The target is the beta-barrel domain-containing protein from Paniceae annotated as retrovirus-related Pol polyprotein from transposon TNT 1-94-like.

Target sequence: METNASTNLTATSTPYYPKVAFHINSGASHHLTGNKLLFDQGSLIDVNETLKVGNTYEMKIVGRGCISHRGLTLPEVRYVPGLDVNVISVALLDAMDYDVLFSMRECLVKERLGGEVVGKATLLDGLYMVDYLRIPLDRSCLPDYKTVEAVLRFR

Starting minibinder: SEEELKKKRKELAKLIKKNASKKQRKKLIKLGKQYKKDPKALQKIMDILQDAVKDPADKEEITDLLFEPVDDPEDHKEYVAKLGEELQ

The two are predicted to dock like this:
Amino acid sequence: METNASTNLTATSTPYYPKVAFHINSGASHHLTGNKLLFDQGSLIDVNETLKVGNTYEMKIVGRGCISHRGLTLPEVRYVPGLDVNVISVALLDAMDYDVLFSMRECLVKERLGGEVVGKATLLDGLYMVDYLRIPLDRSCLPDYKTVEAVLRFR
Amino acid sequence: SEEELKKKRKELAKLIKKNASKKQRKKLIKLGKQYKKDPKALQKIMDILQDAVKDPADKEEITDLLFEPVDDPEDHKEYVAKLGEELQ
């Protein structure tokens, strides 16, 4: 059976239902969740995209929107029914001019200009689980009709 | 503990009763039973709750109470089915 660092998308004995906690993921091209209830009212827009999981498995991305939940504010999140993990894309944060720094079992997310720390994650069971992350919602909640195929890689 | 789970389930039911119509609650009860055999029922439950709950603070609390008390998928199916009993 195939096992990833505490996330099991295929071949394991126990499918997990979506939770509320997010982790930092360097193998994801986009922010992803399977939990529809996390999305801000009215922010979720229908999309028709494909998520490639590993090399051989596909899931449907059916929505895109913004999340405000406890200490997390996050734009540009894709909704993937059936996905049992919630991930934040290092690549997308970098593209939005945030620096992602891993040190001493912690991950800090900083604005590239000014260096303000806007988020922190702590290593737990092989995953950097987000403690808080506050990304402004106003610049990224608009529809994007030209999307590149989304990818969630193992490793 | 089972006492803690029952307490959480009652709190969740109270919030759902506050926000969801009688018709919506009947659907949630049916879907909670269906969820034991069909994982796709959870998506339909989330759809109903998204439509029913307009207060952001209540939605945040409902979301946490629905997903945080139970980690195991089989235990979650039972948790949601028993939630349906609290909604009757």
């Amino acid at each position: 059976m195939e096992t990833n660092a505490s996330t099991n998308l295929t071949a394991t004995s126990t499918p997990y239902y979506p939770k509320v906690a997010f982790h930092i993921n360097s193998g994801a091209s986009h922010h992803l969740t399977g939990n529809k209830l996390l999305f801000d009212q009215g922010s979720l827009i229908d999309v028709n995209e494909t998520l490639k999981v590993g090399n051989t498995y596909e899931m449907k991305i059916v929505g895109r929107g913004c999340i405000s939940h406890r200490g997390l504010t996050l734009p540009e999140v894709r909704y993937v029914p059936g996905l049992d993990v919630n991930v934040i894309s290092v690549a997308l944060l970098d593209a939005m001019d945030y620096d992602v720094l891993f040190s001493m079992r912690e991950c800090l997310v900083k604005e590239r200009l000014g260096g303000e720390v806007v988020g922190k994650a702590t290593l737990l069971d092989g995953l950097y689980m987000v403690d808080y992350l506050r990304i402004p919602l106003d610049r990224s909640c608009l529809p994007d009709y030209k999307t590149v195929e989304a990818v969630l890689r193992f490793r | 503990s089972e006492e803690e789970l029952k307490k959480k389930r009652k709190e969740l039911a109270k919030l759902i009763k506050k926000n969801a119509s009688k018709k919506q609650r009947k659907k949630l009860i049916k879907l909670g039973k269906q969820y034991k055999k069909d994982p796709k029922a959870l998506q339909k439950i989330m759809d109903i709750l998204q439509d029913a709950v307009k207060d952001p603070a209540d939605k945040e609390e409902i979301t946490d109470l629905l997903f945080e008390p139970v980690d195991d998928p089989e235990d979650h199916k039972e948790y949601v089915a028993k939630l349906g009993e609290e909604l009757q």

Every structure and binding effect we discuss is computed, and none is measured.

## Variant 1

Let's talk about E60Q/F67Y/E68D. It is predicted to hurt binding badly. The binder's Glu60, in helix 4, forms a salt bridge with target Arg70, which neutral glutamine cannot keep. Tyr67 trades phenylalanine's contacts with target Tyr17 and Pro18 for Lys19, and the shorter Asp68 hardly reaches target Val20. Any of these losses could matter. The starting design remains the parent, our best so far.

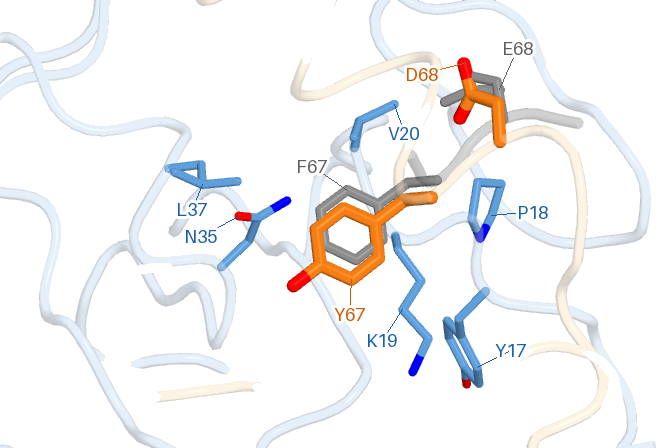
F67Y and E68D near target Tyr17, Pro18, Lys19 and Val20, with old side chains gray, new ones orange and target residues blue. Each close-up shows one of several predicted models, with close polar atoms joined by dashes; the discussion ignores those that don't recur across predictions.

## Variant 2

With L66W/V70I/H76M in place, predicted binding falls sharply. Trp66 rests against target Leu37, which leucine only grazed. But the binder's loop position 70 exchanges its backbone hydrogen bond to target Tyr17 for packing, and Met76, in helix 5, loses histidine's contact with that ring. The weaker hold on Tyr17 may outweigh the gain.

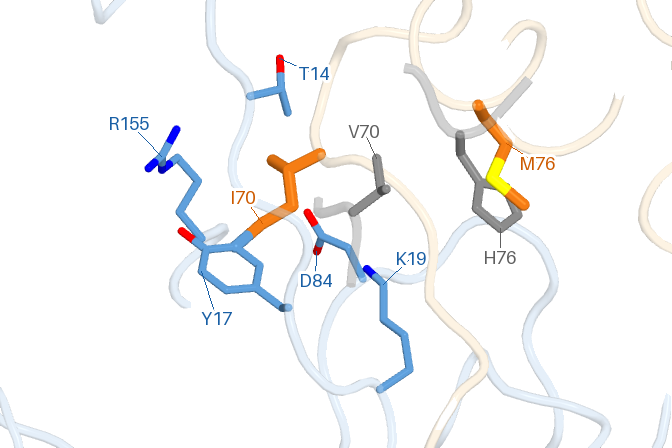
V70I and H76M near target Thr14, Tyr17 and Lys19, with the old binder laid onto the new pose.

## Variant 3

The binder bearing M46S/T63S/F67W is predicted to fall far short of the parent. In the parent, Met46 of helix 3 and Thr63 of helix 4 both touch target Leu37, while Phe67 lies against target Tyr17, Pro18, Val20 and Asn35. Serines offer less packing surface, and tryptophan needs more room. No reliable complex emerges, so these explanations are tentative.

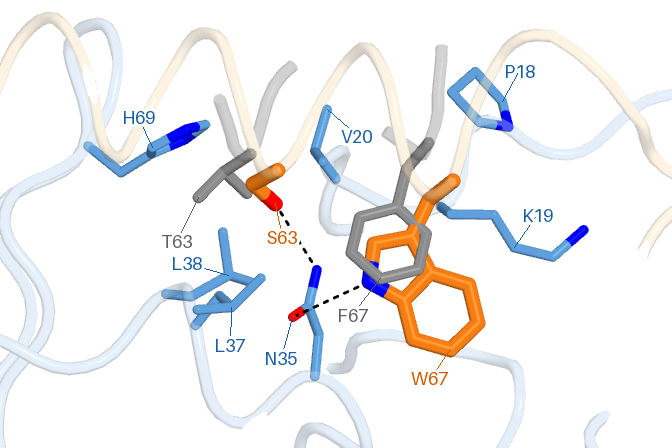
F67W and T63S near target Pro18, Val20, Asn35, Leu37 and His69.

## Variant 4

Within the binder, Q43E/M46Q/P56K increases predicted affinity. Proline 56 made no lasting contact, whereas lysine reaches from helix 4 to touch target Ser68 and hydrogen-bond to its backbone. Gln46 keeps the contact with target Leu37 but leaves Asn35, and Glu43 gives up target Pro81. The binder's Gln50, Lys59 and Phe67 also make new contacts with Leu37. A closer fit around that leucine may explain the gain, though we cannot credit one replacement. This becomes the parent.

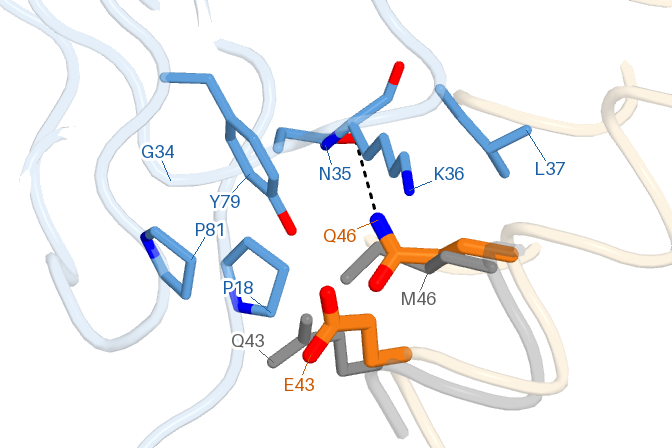
M46Q and Q43E near target Asn35, Lys36, Leu37 and Pro81.

## Variant 5

If we introduce Q46M/L66E/H76V, binding is expected to weaken greatly. The binder docks differently: Met46 leaves target Leu37 for Leu142, Tyr145 and Val148, and Val76 moves to target Leu124. Methionine fitted the original site in the starting design, so we might instead suspect the charge placed near Leu37 by Glu66, or the loss of His76.

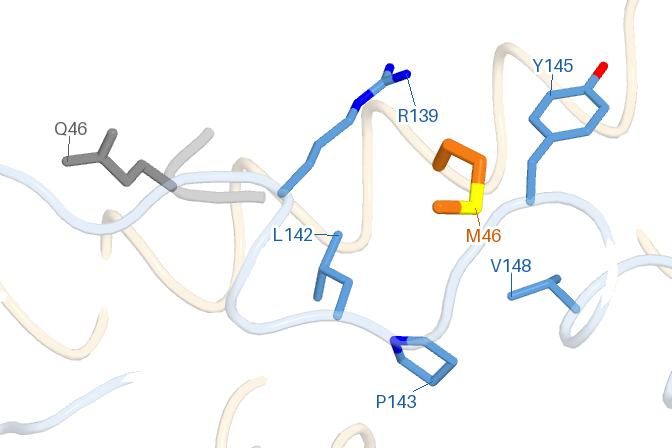
Q46M near target Leu142, Tyr145 and Val148, with the old binder laid onto the new pose.

## Variant 6

We assess Q46L/D47E/K56T, and the model puts it below the parent. Leu46 still meets target Leu37, but Glu47 loses aspartate's salt bridge to target Lys36, suggesting that length matters as well as charge. Thr56 no longer holds target Ser68, and the binder's Phe67 slips off Leu37.

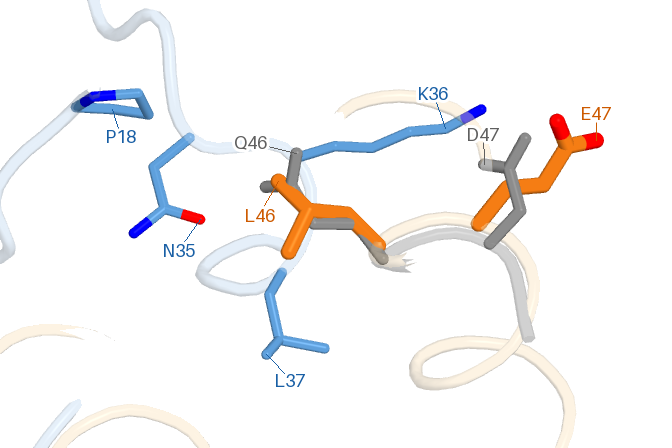
Q46L and D47E near target Lys36 and Leu37.

## Variant 7

Now consider E60S/V70I/H76K, which is predicted to damage binding severely. Short, neutral Ser60 barely reaches target His69 and Arg70, giving up glutamate's salt bridge and hydrogen bond. The binder's Ile70, Lys76 and unchanged Pro73 all lose target Tyr17. Two separate patches loosen together, and both probably contribute.

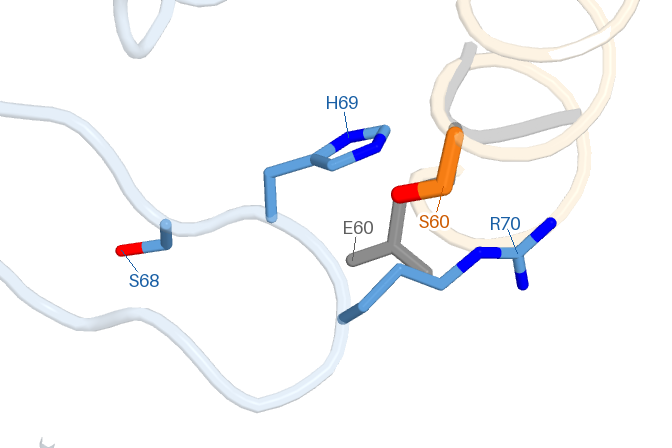
E60S near target Ser68, His69 and Arg70.

## Variant 8

With Q46Y/D47R/D64N in place, computed binding drops steeply. There is no dependable pose to inspect, so we reason from the parent. Arg47 puts a positive charge where aspartate paired with target Lys36. Asn64 removes the charge from a residue that bonded to target His69 and Arg70. Tyr46 may also crowd target Leu37.

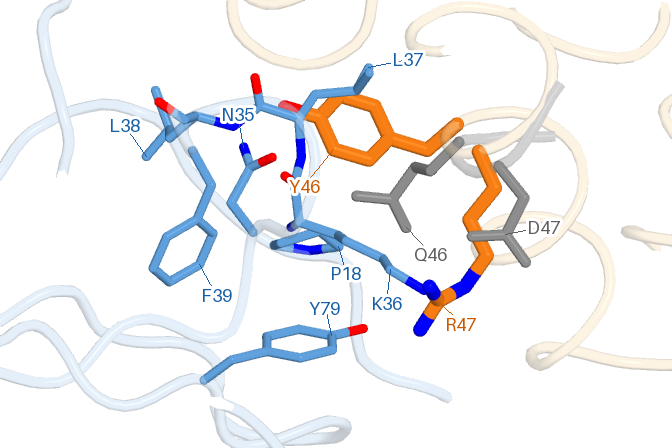
Q46Y and D47R near target Lys36 and Leu37, with the variant laid onto the parent's pose.

## Variant 9

The variant carrying K59R/E60R/K77Q trails the parent by a wide margin in the prediction. Arg60 loses every contact with target Arg70, as we might expect of like charges. Arg59 keeps lysine's hydrogen bond to the backbone of target Phe39 but lets go of Leu37, and the binder's Gln50 and Lys56 lose bonds too. Position 77 has no stable contact before or after.

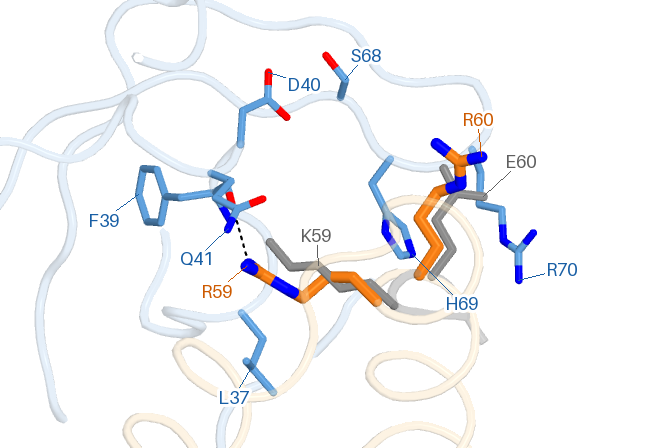
E60R and K59R near target Leu37, Phe39, His69 and Arg70.

## Variant 10

The Q46W/K56F/K77R replacements greatly decrease predicted affinity. Tryptophan may be too bulky where the binder's Gln46 met target Leu37, and the Phe56 side chain cannot hydrogen-bond to target Ser68. The model cannot place this variant with confidence, leaving the cause open.

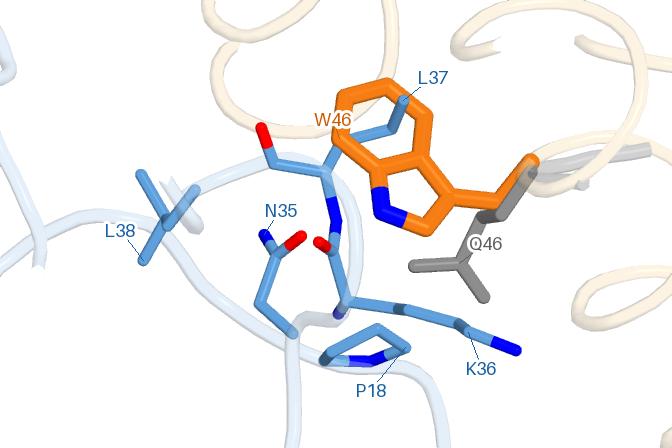
Q46W near target Asn35, Lys36 and Leu37, with the variant laid onto the parent's pose.

## Variant 11

If L49D/K56H/P73L goes into the binder, we expect much weaker binding. Again, no convincing complex forms. Asp49 puts a charge where leucine packed against target Leu37, a plausible penalty. The variant also replaces the binder's Pro73, which lay against target Thr14, Pro15 and Tyr17, and the lysine that reached target Ser68.

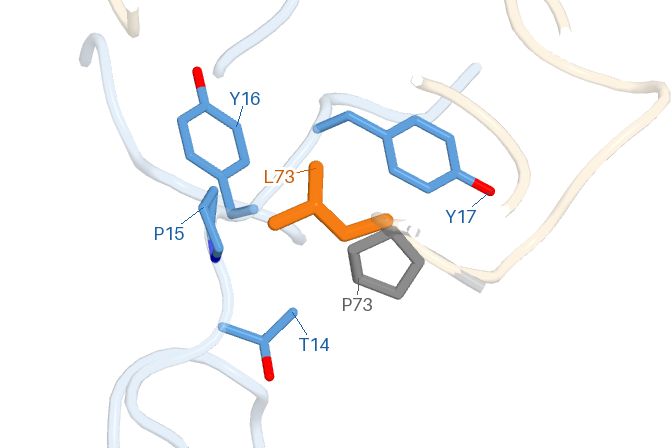
P73L near target Thr14, Pro15 and Tyr17, with the variant laid onto the parent's pose.

## Variant 12

Testing Q34K/K56P/V70F, we find predicted binding about level with the parent. Phe70 keeps the backbone hydrogen bond to target Tyr17 and adds packing against it, while Pro56 gives up target Ser68. Position 34, in helix 2, stays out of contact. Gains and losses may cancel, so Lys56 appears dispensable in this combination. We keep the parent.

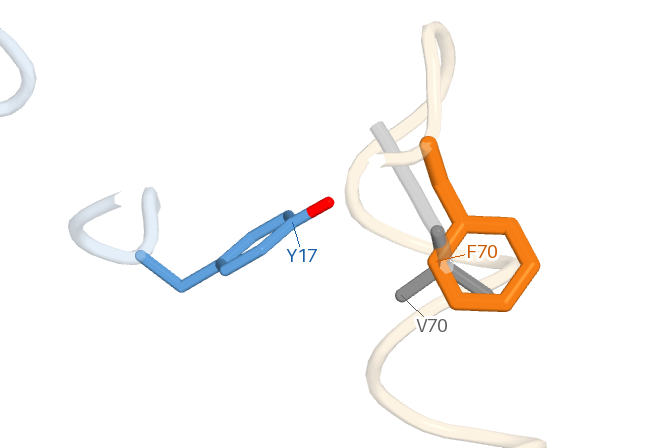
V70F beside target Tyr17.

## Variant 13

Let's look at E43P/Q46L/D64E. The model says it hurts binding considerably. The longer Glu64 still hydrogen-bonds to target His69 but loses the salt bridge to Arg70, and the binder's Glu60 loses its bond to that arginine's backbone. Leu46 retains target Leu37 while the binder's Phe67 leaves it, as in the earlier Q46L variant. Proline at 43 could also disturb helix 3.

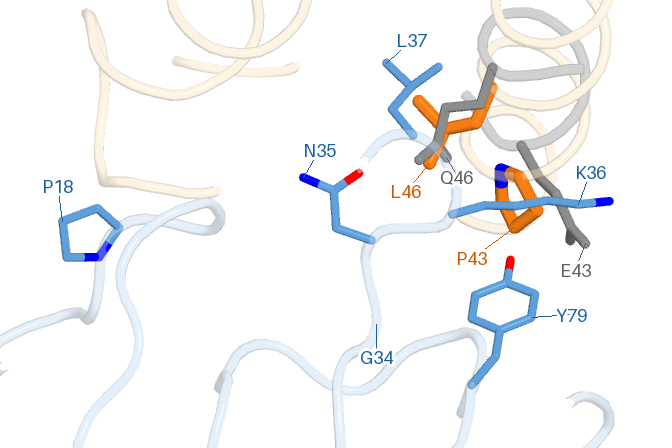
Q46L and E43P near target Lys36, Leu37 and Tyr79.

## Variant 14

With V53T/E60H/H76V, predicted binding falls a long way. His60 touches target His69 and Arg70 and hydrogen-bonds to the Ser68 backbone, but the salt bridge is gone, as is binder Lys56's bond to Ser68. Val76 still meets target Tyr17, and Thr53 loses only a glancing contact with target Gln41. The missing charge at 60 is a likely contributor.

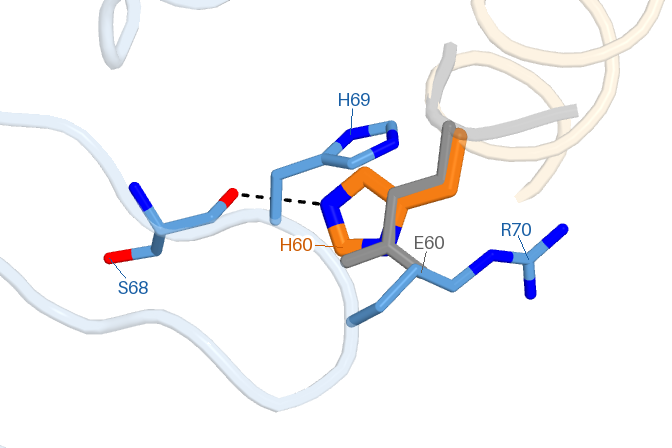
E60H near target Ser68, His69 and Arg70.

## Variant 15

The binder bearing L12A/Q50Y/E61D is predicted to outperform the parent. Gln50, in helix 3, touched target Leu37 and bonded to the Phe39 backbone. Tyrosine instead spreads across target Lys36, Phe39, Gln41 and Leu44, with hydrogen bonds to the Asp40 and Gly42 backbones and from its own backbone to Gln41. Asp61 preserves the salt bridge to target Arg70, and position 12 makes no lasting contact. Tyr50 is the likeliest source of the gain, although it is never tested alone. We carry all three forward.

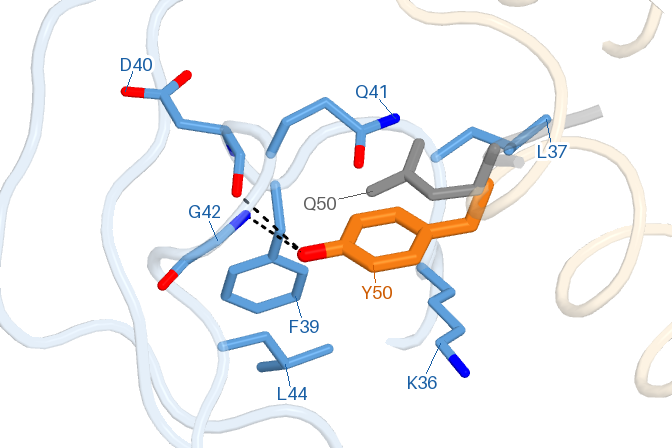
Q50Y near target Lys36, Phe39, Asp40, Gln41, Gly42 and Leu44.

## What this target wants

The best design combines Q43E/M46Q/P56K with L12A/Q50Y/E61D. It has a confidently modelled interface and is predicted to bind far better than the start.

Final sequence: SEEELKKKRKEAAKLIKKNASKKQRKKLIKLGKQYKKDPKALEKIQDILYDAVKDKADKEDITDLLFEPVDDPEDHKEYVAKLGEELQ

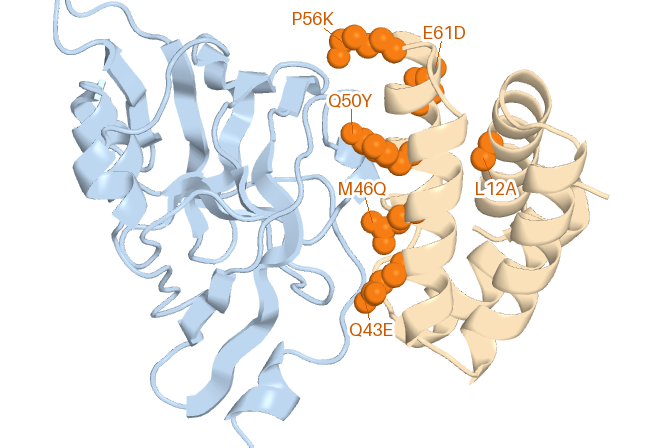
The final complex, with the target pale blue, the binder pale orange and side chains that differ from the start as orange spheres.

The predictions favor surrounding target Leu37 with the binder's Gln46, Leu49, Thr63 and Phe67, while Lys59 bonds to the neighboring target backbone. Tyrosine at binder position 50 suits the adjoining loop, offering both a broad ring and hydrogen bonding.

They also favor acids facing the target's positive charges: Asp47 for Lys36, and Glu60, Asp61 and Asp64 for Arg70. Position 61 makes its salt bridge with either acid, whereas glutamate at 47 or 64 loses it. Around target Tyr17, they favor packing from the binder's Pro73 and His76, with valine or phenylalanine at 70 keeping the backbone hydrogen bond.

In the binder, they argue against removing the charge at 60, large aromatics at 46, a charge at 49 and isoleucine at 70. Because every variant combines replacements, each of these preferences remains an inference.